Scientist: The target is epididymal secretory protein e1 from Panpulmonata, and the binder is a 63-residue minibinder.

Target sequence: MCIVTLCHGSQCKLMFKDCGSKAGSLSGALYNGTCAQGKAILVQGTVVSIAFNFQTKNSEATLKSVVHGKIGELPFVPFPLGNPDACKDSGLSCPVAPNTSVNYQPVLNILSSYPKVNVIVKWELQNKDGTDVFCALIPASITAP

Starting design: MKLSEEELWRFFERFDEEQAEELIELLKEAEEGKLSSKAKEALLIYLKMVYPEYYEYFKKKFQ

Predicted structure:
Amino acid sequence: MCIVTLCHGSQCKLMFKDCGSKAGSLSGALYNGTCAQGKAILVQGTVVSIAFNFQTKNSEATLKSVVHGKIGELPFVPFPLGNPDACKDSGLSCPVAPNTSVNYQPVLNILSSYPKVNVIVKWELQNKDGTDVFCALIPASITAP
Amino acid sequence: MKLSEEELWRFFERFDEEQAEELIELLKEAEEGKLSSKAKEALLIYLKMVYPEYYEYFKKKFQ
Repeated sequence: MCIVTLCHGSQCKLMFKDCGSKAGSLSGALYNGTCAQGKAILVQGTVVSIAFNFQTKNSEATLKSVVHGKIGELPFVPFPLGNPDACKDSGLSCPVAPNTSVNYQPVLNILSSYPKVNVIVKWELQNKDGTDVFCALIPASITAP
Repeated sequence: MKLSEEELWRFFERFDEEQAEELIELLKEAEEGKLSSKAKEALLIYLKMVYPEYYEYFKKKFQ
């Protein structure tokens, strides 16, 4: 409940840690759903998005997202994206000019069949050479509607 | 691990080559008893997310 009886509808600012950004840097990640203490709450059966604000050190004509998840004691395992091509339908215009803040807004499909679980999401945005423009570790929880 | 040709094809179609190789190696480790009980439990949770149609197969296989 809001203390002043007025609430601002705002995007959720996600917590993240750098995990090896080399060809650029990530400045922010805004989630269009609910957060709990900077952790993304991923609701089963919904389609959500994260807006990544980042820069590149060089002009990047192609960019691909590679996503892994860590659940409990399991090492990071691959998680397929519906659209891993960041240059397509994601808010970017490729080639991405260097040293320019841009927004990449991928869509995530949280299937109703996903178990309720805490996960650390490793999100890598890679250039054509396979070098990370950014690498971010993002805490998340999958919950029921 | 013995995966049918169709099962291997689904790995490569859903995951890029590097991701598929990474997952296949992890599944082999699980079958060989090299994962802790907690890691196998987490692996089954993950498989329910990414391969729900094969979840029961792997659950039985890793018992």

What is the site like?

Colleague: It is largely nonpolar, formed by target loops carrying I71, L74, V77, P78, F79, P80, Y114, P115 and V117, with K64 and H68 on nearby strands. Binder helix 3 covers much of it, helped by helix 2 and the loop before that helix. Here, residues numbered 64 and above are the target's, and the rest are the binder's. All structures and effects come from computational prediction, not measurement.

Scientist: What does L23Y+A42Y do to the starting design?

Colleague: It is predicted to be damaging. L23 in helix 2 grazes target P78, and A42 in helix 3 sits against I71. With both tyrosines, the binder has no reliable placement. Crowding is plausible, but neither substitution can be singled out.

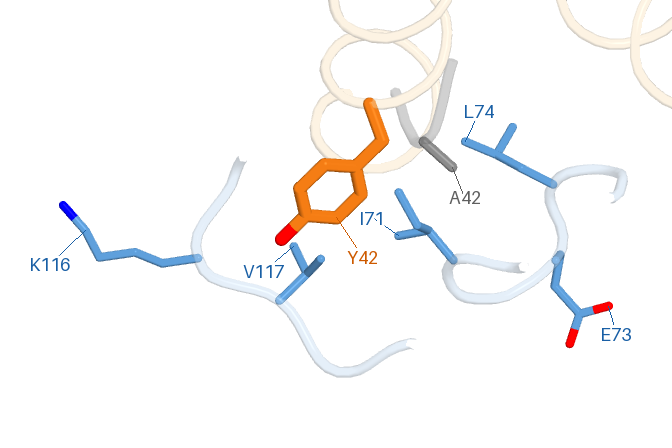
A42Y near target I71, E73 and L74, with the old side chain gray, the new one orange and target residues blue. Only one of the repeated predictions is pictured each time, with dashes for its possible hydrogen bonds; only those that persist from model to model count as bonds in the text.

Scientist: And R14P+L43F?

Colleague: That pair is predicted to be advantageous and becomes the working design. Position 14 in helix 1 still meets target P80, and position 43 in helix 3 still meets L74. Elsewhere, Q19 gains packing against V66, E22 against H68 and V50 against P80, while Y46 leaves L74. The benefit may come from this wider resettling.

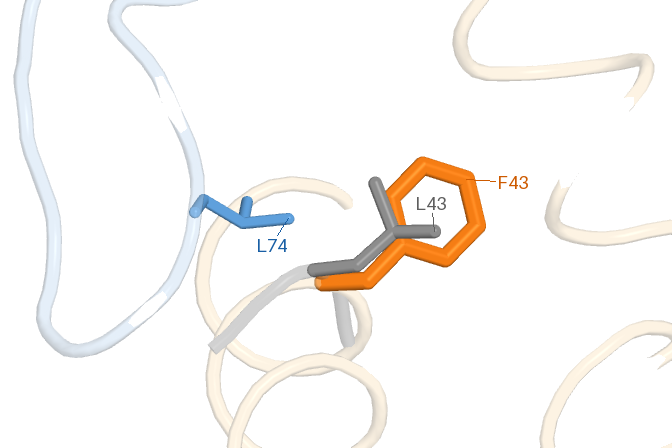
L43F beside target L74.

Scientist: What about D16I?

Colleague: The prediction is that it is damaging. This loop aspartate trades its salt bridge with target K64 for nonpolar contact with V66 and P84. Binder E18 takes over the bridge, Q19 gains a hydrogen bond to the V67 backbone, and M49 reaches I71. Apparently these don't make up for a well-placed negative charge.

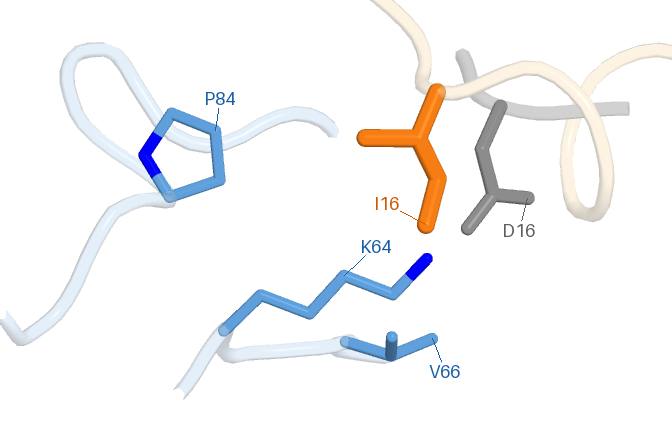
D16I with target K64, V66 and P84.

Scientist: How does F15M+F43L fare?

Colleague: This candidate is predicted to be damaging. Loop residue F15 lies across target P78, F79 and P80, and F43 meets L74, but after the substitutions the binding arrangement is uncertain. Aromatic rings stack well on prolines, so losing F15 may matter, though its effect isn't isolated.

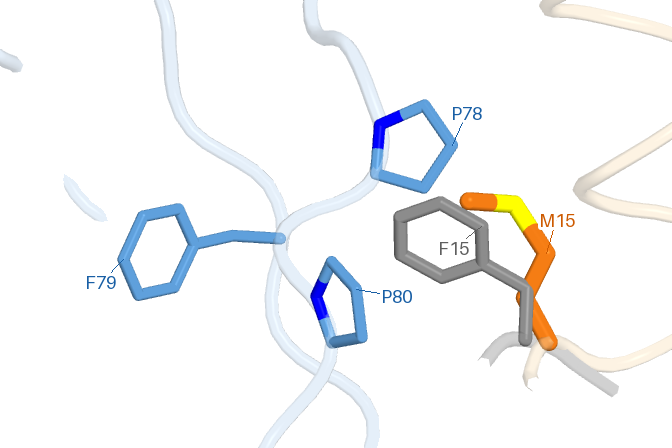
F15M beside target P78, F79 and P80.

Scientist: And F43W?

Colleague: It is predicted to be tolerated, with essentially no change, so F43 stays. Tryptophan keeps the contact with target L74, while L26 gains P75 and E22 loses its packing against H68. There seems to be room for a larger ring, but no reward.

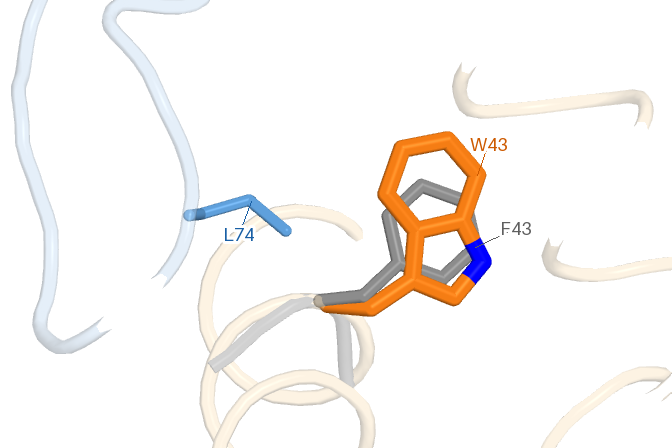
F43W next to target L74.

Scientist: What does A39Q do?

Colleague: It is predicted to be advantageous and is carried forward. Alanine at this helix 3 position only skims target E73 and L74, whereas glutamine rests against both. M49 also picks up I71 and V117. The longer side chain probably fills a gap while staying compatible with a partly polar surface.

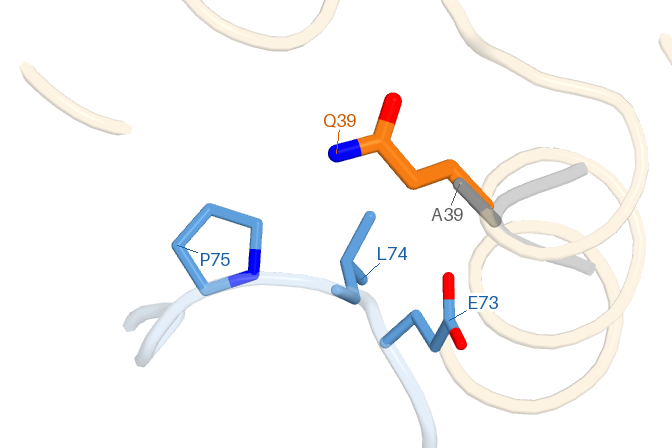
A39Q with target E73, L74 and P75.

Scientist: How about Y46N?

Colleague: The predicted effect is severely damaging. From helix 3, Y46 contacts target V77 and F79 and hydrogen-bonds to the P78 backbone. With asparagine, no dependable complex emerges. It can form hydrogen bonds too, but presumably lacks the reach and the broad nonpolar face needed here.

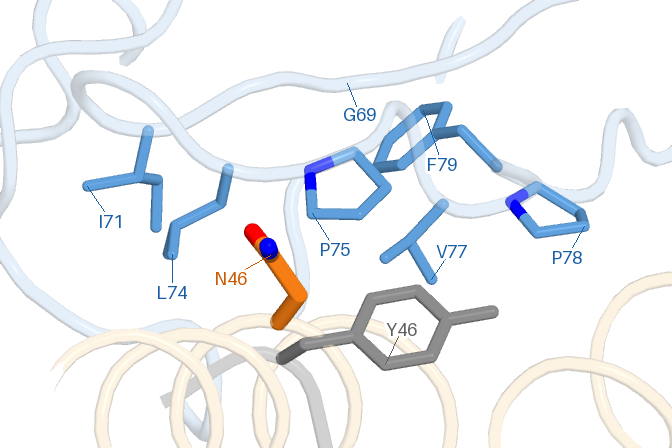
Y46N among target L74, V77, P78 and F79.

Scientist: And L26M+Q39H?

Colleague: Together they are predicted to be strongly damaging. L26 in helix 2 touches target V77, and Q39 touches E73 and L74, but the new candidate can't be placed with confidence. A more flexible methionine or a stiffer histidine might fit this loop poorly; either or both could be responsible.

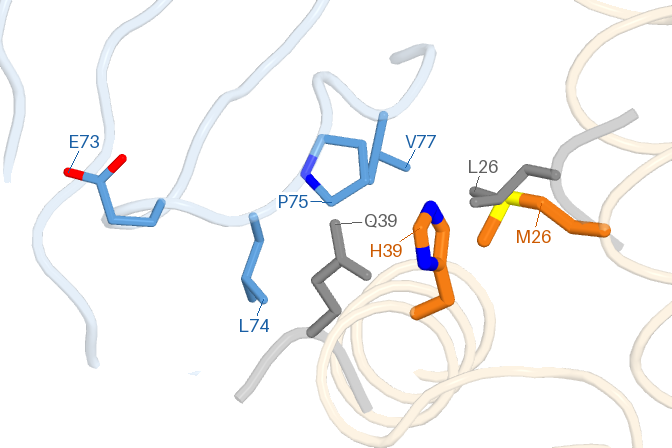
Q39H and L26M near target E73, L74, P75 and V77.

Scientist: What happens with Q19W?

Colleague: Tryptophan there is predicted to be damaging. Q19, in helix 2, lies against target V66 and P78 and hydrogen-bonds to the backbones of V67 and F79. Tryptophan gives up those bonds and covers P78, F79 and P80, while binder F15 loses P78 and F79, and P14 loses P80. The large ring seems to compete with its own neighbours.

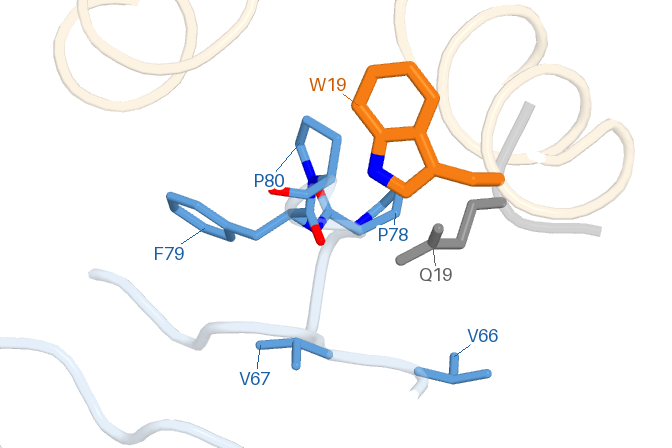
Q19W with target V66, V67, P78, F79 and P80.

Scientist: What about P14Y+E32N?

Colleague: This is predicted to be advantageous, and both join the working design. Tyrosine has less contact with target P80 than proline does, position 32 in helix 2 has no lasting contact either way, and M49 loses V117. The contacts don't explain the gain.

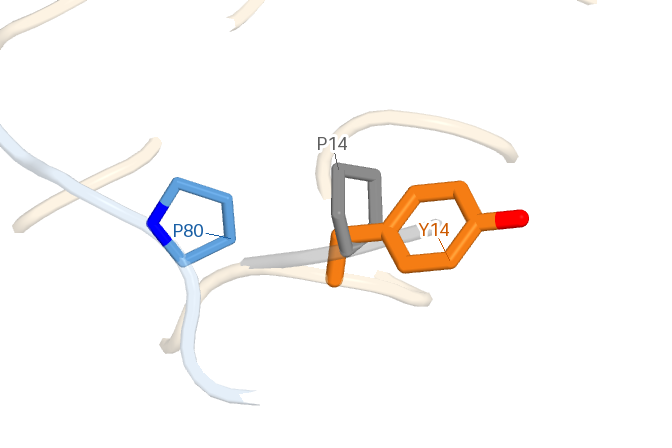
P14Y near target P80.

Scientist: And A42G?

Colleague: It is predicted to be damaging. The alanine methyl nestles against target I71 and L74, which glycine hardly reaches. Glycine also tends to destabilize helices, so both lost packing and a looser helix 3 could contribute.

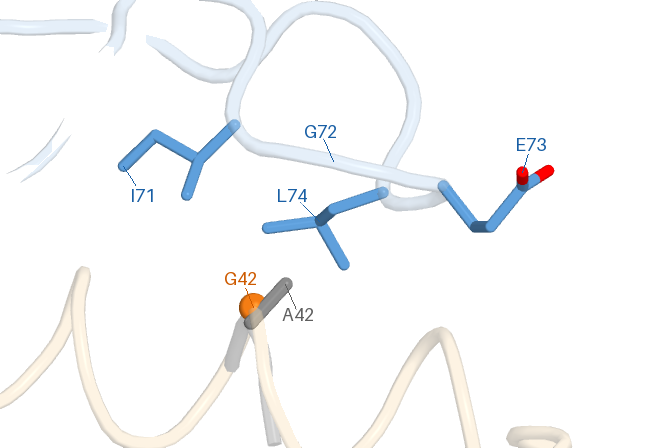
A42G beside target I71, G72, E73 and L74.

Scientist: How does Y14R+F43L+M49F come out?

Colleague: The combination is predicted to be damaging. In helix 3, phenylalanine at 49 keeps methionine's contacts with target F79, Y114 and P115 and adds I71, V117 and I142. Position 14 still grazes P80, and 43 still meets L74. However, Q19 loses V66 and its bond to the V67 backbone, and E22 loses P78. Losses along helix 2 may outweigh the new packing.

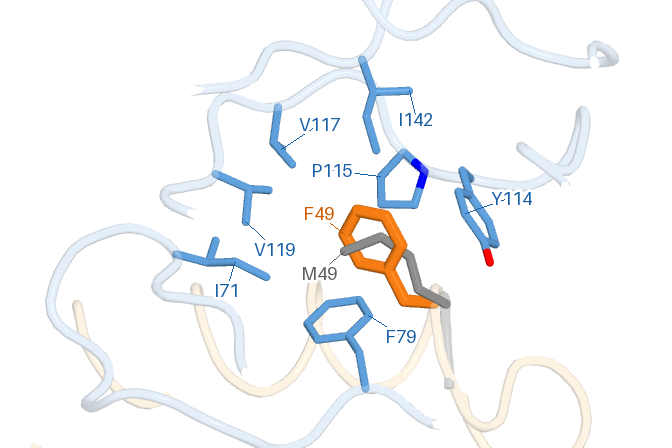
M49F among target I71, F79, Y114, P115, V117 and I142.

Scientist: And Y14R+E29K+M49F?

Colleague: That set is predicted to be advantageous and becomes the working design. F49 makes the same broad nonpolar contacts, R14 settles against target P80, and Y46 gains I71 and L74. Position 29 in helix 2 makes no consistent contact. E22 loses P78, F43 eases off L74 and V50 loses F79, but Q19 keeps its partners. Comparison with the previous candidate points to keeping F43, adding K29 or both; it doesn't show what F49 does alone.

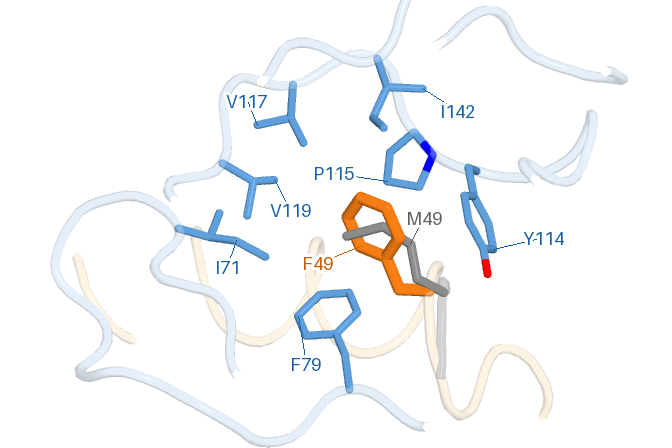
M49F with target I71, F79, Y114, P115, V117, V119 and I142.

Scientist: What does L23T+F43E+V50I do?

Colleague: It is predicted to be severely damaging. Beforehand, L23 only brushes target P78, F43 brushes L74, and V50 brushes P78 and P80; afterwards, there is no trustworthy placement. Such light contacts explain little. Polar residues at 23 and 43 might disturb the binder's own core, but the substitutions aren't separated.

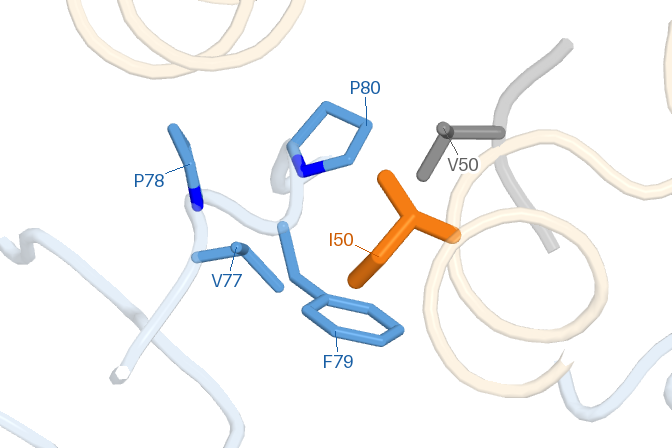
V50I, overlaid on the earlier design's pose, near target V77, P78, F79 and P80.

Scientist: How about L8K+F12Y?

Colleague: The pair is predicted to be advantageous, and both are kept. Neither helix 1 position has a persistent target contact before or after. E22 regains packing against target P78, so the effect may be indirect, but its cause is unclear.

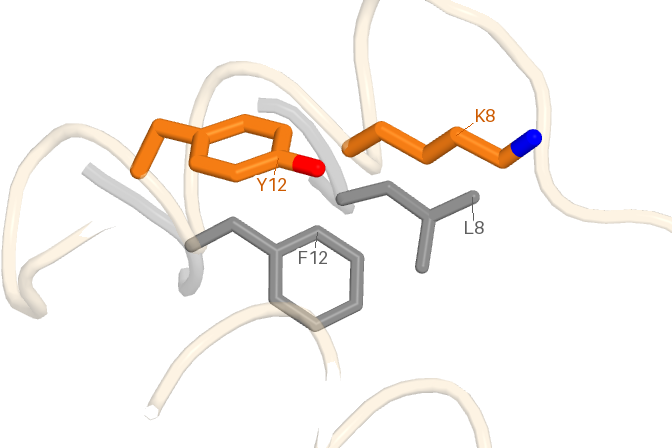
L8K and F12Y, with no target residue close enough to be drawn.

Scientist: And F15Y+E22Q?

Colleague: That candidate is predicted to be strongly damaging. Position 15 keeps target P80 but loses P78 and F79. In helix 2, glutamine at 22 retains the hydrogen bond to H68 and the contact with P78, but loses the negative charge and the packing against H68.

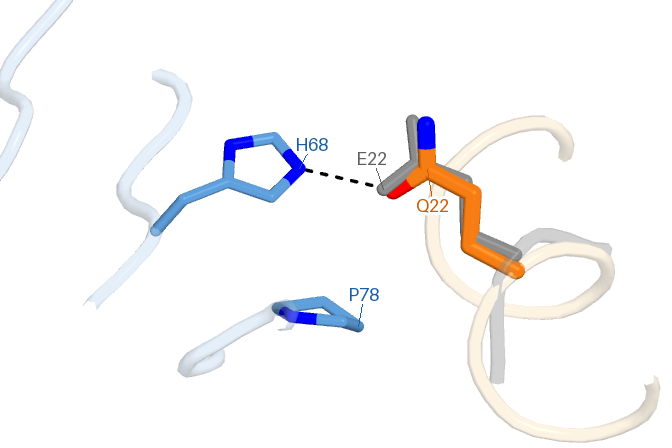
E22Q beside target H68 and P78.

Scientist: What about F15Y alone?

Colleague: It is predicted to be damaging, though less so than the pair. Tyrosine touches target P78, F79 and P80 just as phenylalanine does, so the contacts give no reason; perhaps its hydroxyl is costly to bury. The larger drop with the pair suggests that E22Q adds harm, at least alongside Y15.

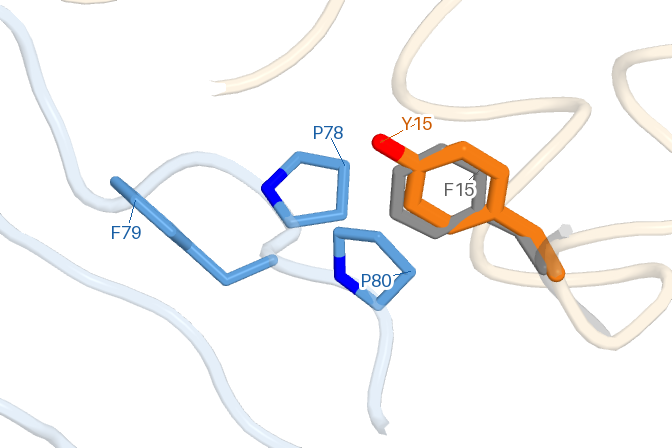
F15Y against target P78, F79 and P80.

Scientist: Which design is best overall?

Colleague: The working design carrying L8K+F12Y+E29K+E32N+A39Q+L43F+M49F, with position 14 back at arginine. It is predicted to be far better than the start, and its interface is modelled with confidence.

Final design: MKLSEEEKWRFYERFDEEQAEELIELLKKAENGKLSSKQKEAFLIYLKFVYPEYYEYFKKKFQ

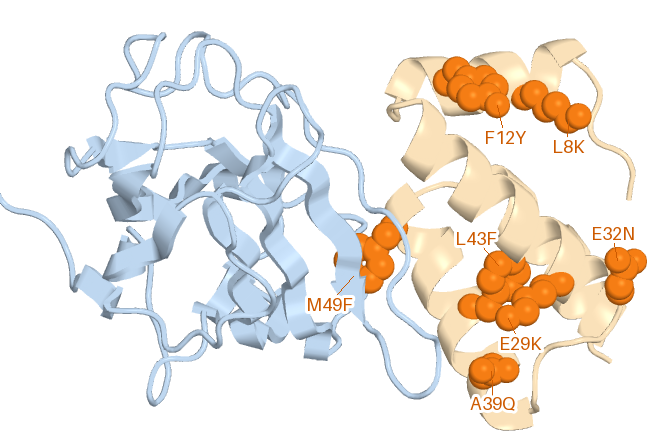
The final complex, with the target pale blue, the binder pale orange and side chains that differ from the start as orange spheres.

Scientist: So what does this target want from a binder?

Colleague: The predictions favor aromatic rings against its proline-rich loops: phenylalanine at binder position 15, across target P78 to P80, and tyrosine at 46, which also bonds to the P78 backbone. Phenylalanine and tryptophan do about equally well at 43, beside L74. F49 covers the nonpolar patch around F79, Y114 and I142, although it is favored only as part of a combination. Against target I71 to L74, alanine is preferred to glycine at 42, and glutamine to alanine at 39. L26, K38, I45 and K48 complete the packing, but none is varied alone.

The predictions also favor keeping the polar anchors: D16 paired with target K64, Q19 bonded to the V67 backbone, and probably E22 against H68. They argue against trading D16 or Q19 for hydrophobic bulk, shortening Y46 to asparagine, or adding a hydroxyl to F15. Extra contacts don't guarantee a better predicted design, especially when they displace existing ones.